# Nanobody variants against a Lar family restriction alleviation protein

The target was a restriction alleviation protein of the Lar family, from Bacillota.

Target sequence: MDKLAHKAKSLIENLRPIQEDSKVIPFPCPRCGHDRMNRDIIKNALSRYVDVYICNQCGRDEAVRDLANLAPLPFKDWGMVKGMWR

Starting nanobody (VHH) sequence: DVQLVESGGGLVQPGGSLRLSCAASGFTSSIYAMSWFRQAPGKEREFIGAIDLDNGEIYYAVSEKGRFTISRDNSKNTLYLQMNSLRPEDTAVYYCAAKARVPGLPHGLGKHYWGQGTLVTVSS

The two are predicted to dock like this:
Amino acid sequence: MDKLAHKAKSLIENLRPIQEDSKVIPFPCPRCGHDRMNRDIIKNALSRYVDVYICNQCGRDEAVRDLANLAPLPFKDWGMVKGMWR
Amino acid sequence: DVQLVESGGGLVQPGGSLRLSCAASGFTSSIYAMSWFRQAPGKEREFIGAIDLDNGEIYYAVSEKGRFTISRDNSKNTLYLQMNSLRPEDTAVYYCAAKARVPGLPHGLGKHYWGQGTLVTVSS
Repeated sequence: MDKLAHKAKSLIENLRPIQEDSKVIPFPCPRCGHDRMNRDIIKNALSRYVDVYICNQCGRDEAVRDLANLAPLPFKDWGMVKGMWR
Repeated sequence: DVQLVESGGGLVQPGGSLRLSCAASGFTSSIYAMSWFRQAPGKEREFIGAIDLDNGEIYYAVSEKGRFTISRDNSKNTLYLQMNSLRPEDTAVYYCAAKARVPGLPHGLGKHYWGQGTLVTVSS
């Protein structure tokens, strides 16, 4: 994993404790950047590649990529990492 | 380790049908997905479809519009590929694959296993 990808992964992983904090308003999906997260955090998907919740649409995309032996969306291209919440 | 053995390949005429089988053995309790791929001569290996063994959901490549059906037996150790309305361009070596959990790693970072393949030839 190159240095940029390692930094991106670490940034994403830091969100996990915040996602589980019941007093924090849910952030947008860290993968796509859209406001698609269920307010009940456990009803969202867990990423197949990093320990964080993602929206169910992103969860399905990860599943298809994993099962088809396709590369995952690079962490540098995740909405959170690009600084673009949608 | 996991071993995968494909069977059921052979020669079939255009418009015909064929059912492929993939028997999984060894450390099968770690498997969370099984898949079919194919590789025609001179081409890259192509995803056909997969089943998620945890929830039973089946995924197909967009290009496989209803001619191919994935199923499994209740033991979860055998995967099938039913192929209908076969065409000469379906001629390929068909591979079974499995993804297995590695303790301590996220799902998508698991081990990938391949069978040796079974040849399907569609010709007049």

All structures and binding outcomes described here were predicted by computation, and none was measured in an experiment.

## Round 1: L109F

Binder Leu109 in CDR3 (numbered sequentially along the chain) only grazed target Arg48 and Tyr49. The L109F variant was predicted to be about as good a binder as its parent, the starting design. Phe109 rested against target Tyr49, while binder Tyr59 gained contact with target Ala63 and binder Phe37 lost target Asn69. These changes may have offset each other, and the replacement was not kept.

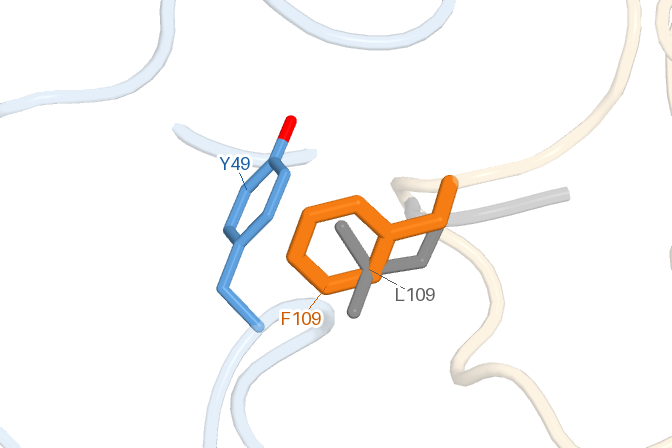
L109F beside target Tyr49, with the old side chain in gray, the new one in orange and the target in blue. Each close-up shows one of several predicted models, with close polar atoms joined by dashes; only those that persist from model to model count as bonds in the text.

## Round 2: H112W

Binder His112 in CDR3 lay against target Asn69 and hydrogen-bonded to it. Set against the parent, the H112W variant bound tighter in the model and became the new parent. Trp112 kept both interactions and also reached target Leu67, and binder Tyr59 picked up target Ala63. A more hydrophobic side chain probably suited this spot beside the target's leucine better than histidine did.

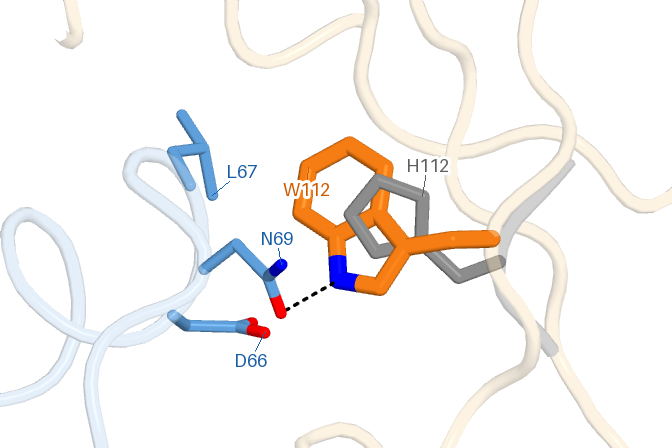
H112W with target Asp66, Leu67 and Asn69.

## Round 3: I51L

Binder Ile51 in CDR2 made only marginal contact with target Leu67. The I51L variant was predicted to engage the target about as strongly as the parent did. Leu51 was just as peripheral, so rearranging the branches of this side chain apparently offered the target nothing new. Ile51 stayed.

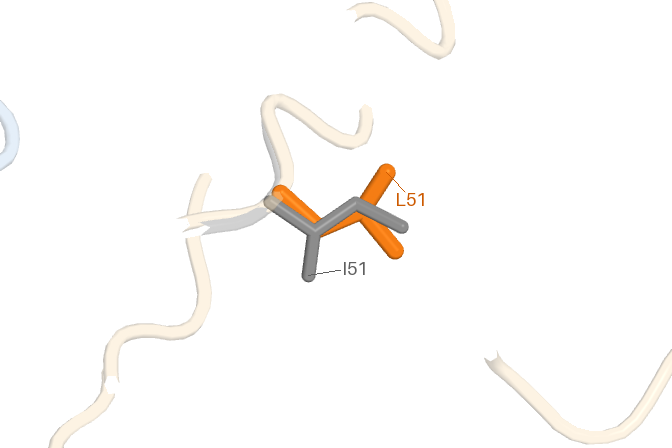
I51L, with no target residue near enough to be drawn.

## Round 4: A33G

The methyl group of binder Ala33 in CDR1 sat against target Leu67. The A33G variant was computed to be a better binder than the parent and was carried forward. Gly33 hardly reached Leu67, but binder framework residue Phe47 now met that leucine. Removing the methyl may have let the target side chain settle more comfortably among the surrounding binder residues.

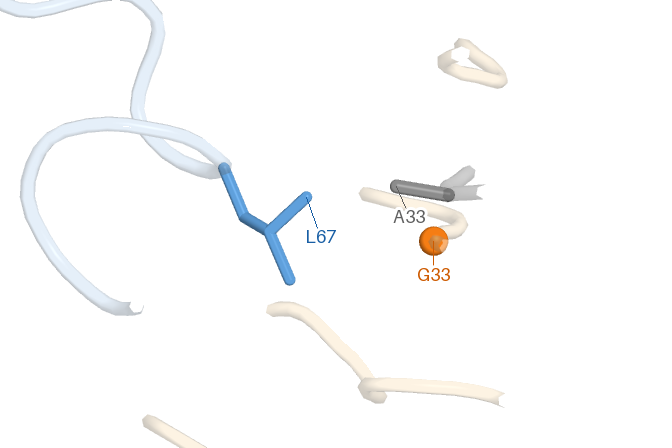
A33G next to target Leu67.

## Round 5: D52L/G108T

Binder Asp52 in CDR2 formed a salt bridge with target Arg48, and binder Gly108 in CDR3 shared a backbone hydrogen bond with the same arginine. Compared with the parent, the D52L/G108T variant was predicted to bind far more weakly, and it was dropped.

Both links to Arg48 were gone. Leu52 leaned on target Leu67 and Thr108 on target Tyr49 and Pro72, while binder Pro106 came away from Tyr49. The added packing seemed a poor substitute for the polar pairings, though the loss could not be divided between the replacements.

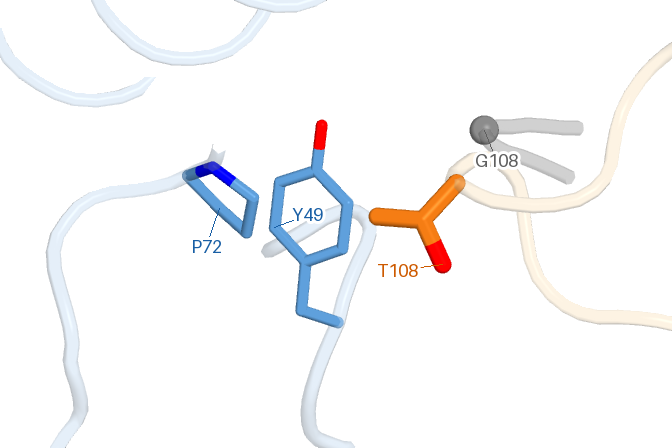
G108T with target Tyr49 and Pro72, the parent laid onto the variant's pose.

## Round 6: P106R

Binder Pro106 in CDR3 rested on target Tyr49. In the model, the P106R variant engaged the target about as strongly as the parent did, so the parent stood. Arg106 hydrogen-bonded to the backbone of target Ser47 and Val50, lay along Arg48 through Asp51, and formed a salt bridge with Asp51. These contacts did not explain the unchanged outcome, though the cost of ordering and desolvating a long charged side chain may have cancelled their benefit.

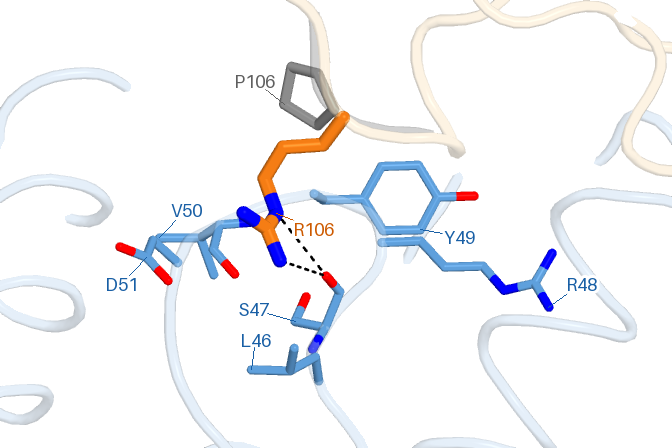
P106R along the target stretch from Leu46 to Asp51.

## Round 7: I58Q

Binder Ile58 in CDR2 had no consistent contact with the target. The I58Q variant was predicted to be about as good a binder as the parent. Gln58 found no lasting partner on the target either, which probably explained why its polarity made little difference. The replacement was not adopted.

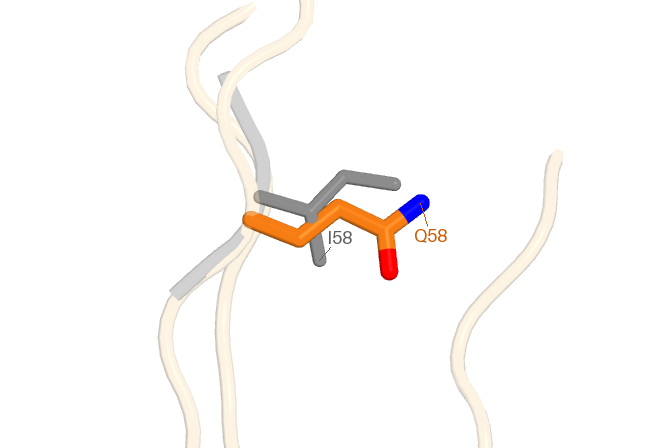
I58Q, with no target residue within drawing distance.

## Round 8: G33V/G108T

Binder Gly33 only brushed target Leu67, and binder Gly108 held target Arg48 backbone to backbone. Against the parent, the G33V/G108T variant had far weaker computed binding and was discarded. It could not be placed reliably on the target, so its contacts were unknown. Branched side chains might have crowded Leu67 or distorted the CDR3 backbone, but neither replacement was tested alone.

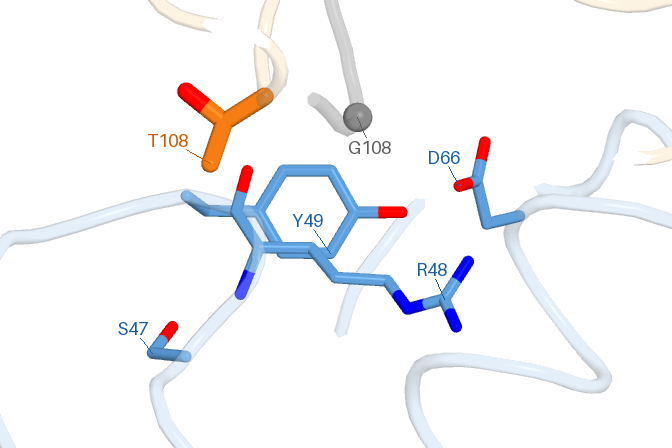
G108T with target Ser47, Arg48, Tyr49 and Asp66, the variant laid onto the parent's pose.

## Round 9: K99Y

Binder Lys99 in CDR3 formed a salt bridge with Asp66 on a target helix. The K99Y variant was predicted to engage the target far less strongly than the parent did, and Lys99 was retained. No dependable arrangement of the complex emerged. Removing the aspartate's positive partner was a plausible cause, as was forcing a rigid ring into space occupied by a flexible chain.

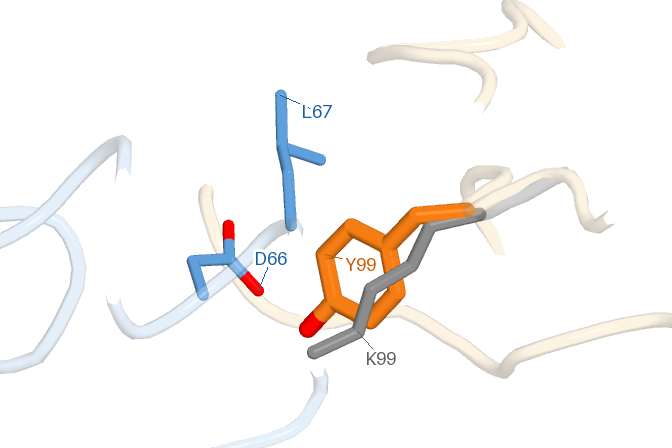
K99Y with target Asp66 and Leu67, the variant laid onto the parent's pose.

## Round 10: Y32R/P106Q

Binder Tyr32 in CDR1 lay against target Asp66 and hydrogen-bonded to it, while binder Pro106 touched target Tyr49. The Y32R/P106Q variant was modelled as a far worse binder than the parent and was set aside. Arg32 made a salt bridge with Asp66 but also sat close to target Arg48, and Gln106 hydrogen-bonded to the backbone of Tyr49. Repulsion between the arginines and loss of the tyrosine's packing were likely contributors, although the pair of replacements left this unproven.

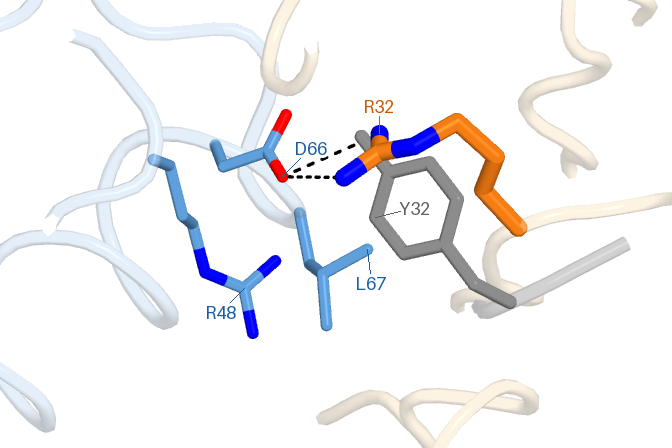
Y32R with target Arg48, Asp66 and Leu67.

## Round 11: A50L

Binder Ala50 in CDR2 touched target Leu67. Relative to the parent, the A50L variant was expected to bind more weakly, and it was not kept. Leu50 reached both target Val64 and Leu67. Binder Tyr32 and Lys99 also gained contact with Leu67, but binder Phe47 lost it and binder Tyr59 lost target Ala63. The extra bulk appeared to shift the target helix into a poorer fit.

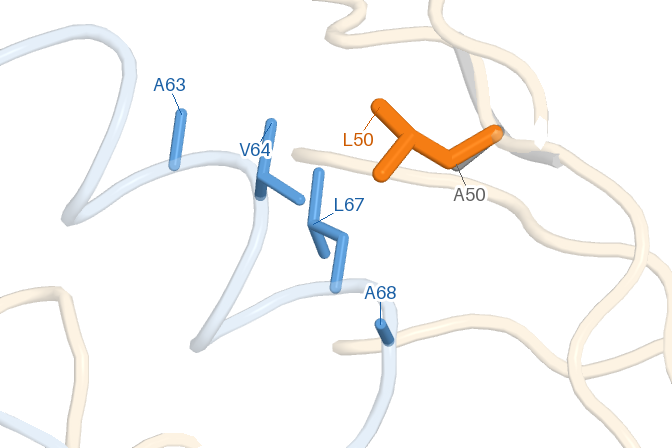
A50L among target Ala63, Val64, Leu67 and Ala68.

## Round 12: W112I

Binder Trp112 covered target Leu67 and Asn69 and hydrogen-bonded to the latter. The W112I variant was computed to engage the target about as strongly as the parent did, and Trp112 stayed. Ile112 kept only the packing against Asn69, while target Leu67 gained contact with binder Lys99 and lost binder Phe47. This suggested that hydrophobic character mattered more here than an aromatic ring or a hydrogen bond.

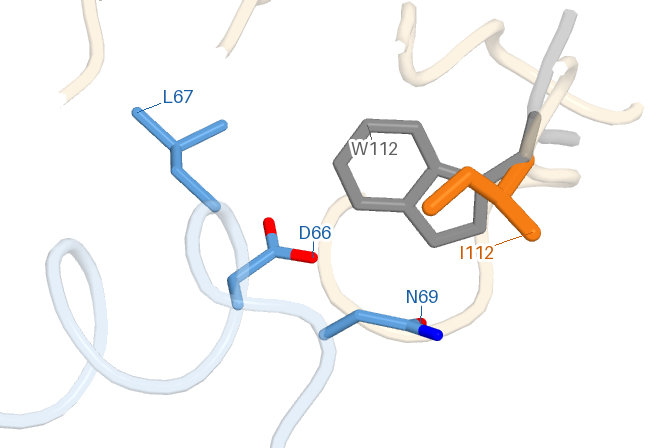
W112I with target Asp66, Leu67 and Asn69.

## Round 13: P106Q/H107L

In CDR3, binder Pro106 lay on target Tyr49 and binder His107 on target Arg48. The P106Q/H107L variant was predicted to be a better binder than the parent and took its place.

Gln106 rested against target Tyr49 and Val50. Leu107 kept the contact with Arg48 and added a hydrogen bond between their backbones. CDR3 probably fitted the target loop more closely, but neither replacement could be credited alone. Since glutamine was acceptable here, Y32R became the likelier cause of the loss in round 10.

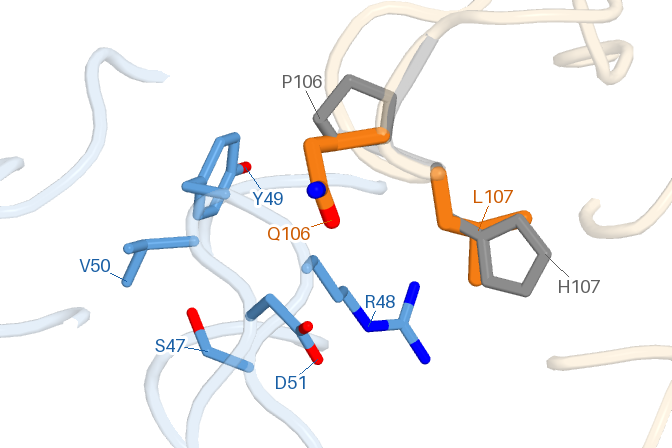
P106Q/H107L beside the target stretch from Ser47 to Asp51.

## Round 14: Y32R/K99L

Binder Tyr32 and Lys99 both held target Asp66, the first by packing and a hydrogen bond, the second by a salt bridge. Next to the parent, the Y32R/K99L variant bound far more weakly in the model and was dropped.

Arg32 took over the salt bridge, again close to the like charge of target Arg48, and Leu99 merely leaned on Asp66. Binder Gly108 lost its backbone bond to Arg48, and binder Gln106 lost target Val50. Moving the positive charge may have disturbed the neighboring target loop, though the two replacements were not separated.

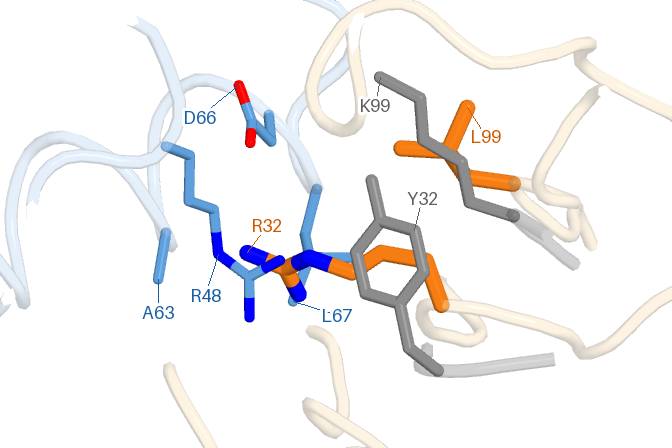
Y32R/K99L with target Arg48, Ala63, Asp66 and Leu67.

## Round 15: Y59F/G108N

Binder Tyr59 in CDR2 lay across target Ala63, Val64 and Leu67, and binder Gly108 bonded to the backbone of target Arg48. The Y59F/G108N variant was predicted to engage the target far less strongly than the parent did, so neither replacement was kept.

Phe59 touched target Arg60, Ala63 and Val64 but not Leu67. Asn108 lay against target Arg48 and Tyr49 without the backbone bond. Binder Glu57 reached target Arg60, binder Phe37 lost target Asn69, and binder Gln106 lost target Tyr49 and Val50. A side chain at position 108 may have displaced CDR3, although the missing tyrosine hydroxyl could also have mattered.

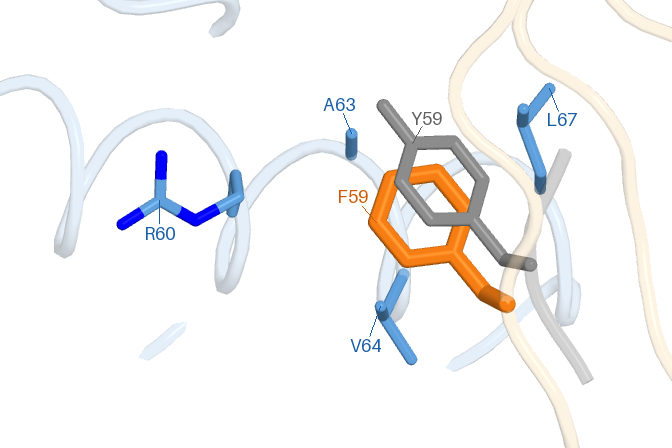
Y59F with target Arg60, Ala63, Val64 and Leu67.

## Round 16: W112Y

Binder Trp112 still touched target Leu67 and Asn69, with a hydrogen bond to Asn69. The W112Y variant was modelled as about as good a binder as the parent, which remained in place. Tyr112 touched the same residues but hydrogen-bonded to the backbone of Leu67 instead. Binder Phe37 lost Asn69, and binder Phe47 lost Leu67. The position again seemed to accept a sizeable, mostly nonpolar side chain regardless of its hydrogen bonding.

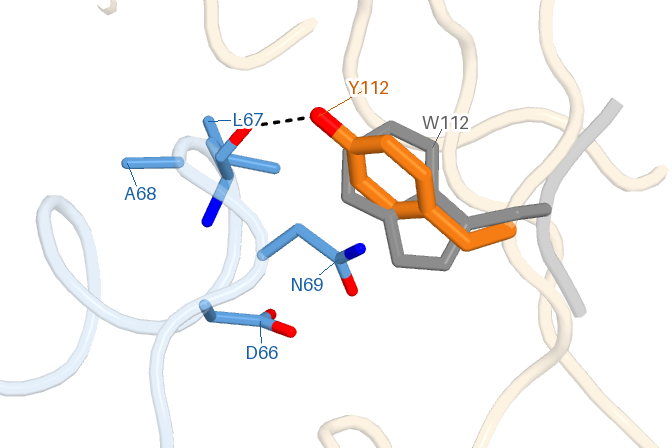
W112Y with target Asp66, Leu67, Ala68 and Asn69.

## Round 17: Q106G/L107I

Binder Gln106 rested on target Tyr49 and Val50, and binder Leu107 held target Arg48 through packing and a backbone hydrogen bond. Compared with the parent, the Q106G/L107I variant was predicted to bind more weakly and was not adopted. Gly106 only skimmed Arg48, and Ile107 touched it without the backbone bond. Lost packing, added flexibility or branching close to the backbone could each have loosened the loop.

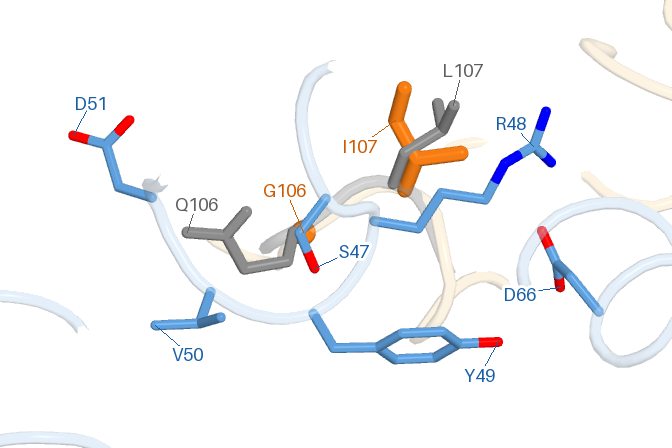
Q106G/L107I with target Ser47 through Asp51, and Asp66.

## The best design

The best design overall came from round 13 and carried A33G/P106Q/H107L/H112W. It was predicted to bind far better than the starting nanobody, and its interface was modelled with confidence.

Final sequence: DVQLVESGGGLVQPGGSLRLSCAASGFTSSIYGMSWFRQAPGKEREFIGAIDLDNGEIYYAVSEKGRFTISRDNSKNTLYLQMNSLRPEDTAVYYCAAKARVPGLQLGLGKWYWGQGTLVTVSS

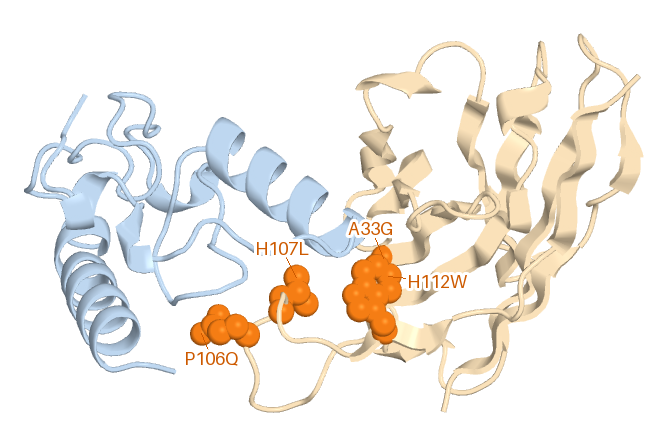
The whole final complex, with the target in pale blue, the binder in pale orange and the side chains that differ from the start as orange spheres.

## What this target wants from a binder

Around target Leu67, the predictions favored a nonpolar surface with room to spare. Small binder residues, Gly33 and Ala50, left space, while binder Phe37, Phe47 and Tyr59 lined the target from Ala63 to Asn69 and binder Ser35 bonded to the Leu67 backbone. At binder position 112, tryptophan was preferred to histidine, and isoleucine or tyrosine served about as well as tryptophan.

At the target's charged residues, the predictions favored keeping binder Lys99 and Tyr32 on target Asp66, and acidic binder Asp52 on target Arg48. Along the target loop, they favored binder Gln106 and Leu107 as a pair, with Leu107 and Gly108 bonding to the Arg48 backbone.

The predictions argued against bulk at binder positions 33 and 50, and against giving up Lys99. Every variant that placed arginine at position 32 or replaced Gly108 or Asp52 had far weaker predicted binding, although each carried a second replacement. The replacements tried at peripheral binder positions 51, 58 and 109 made little difference, and extra contacts alone, as with Arg106, did not ensure tighter predicted binding.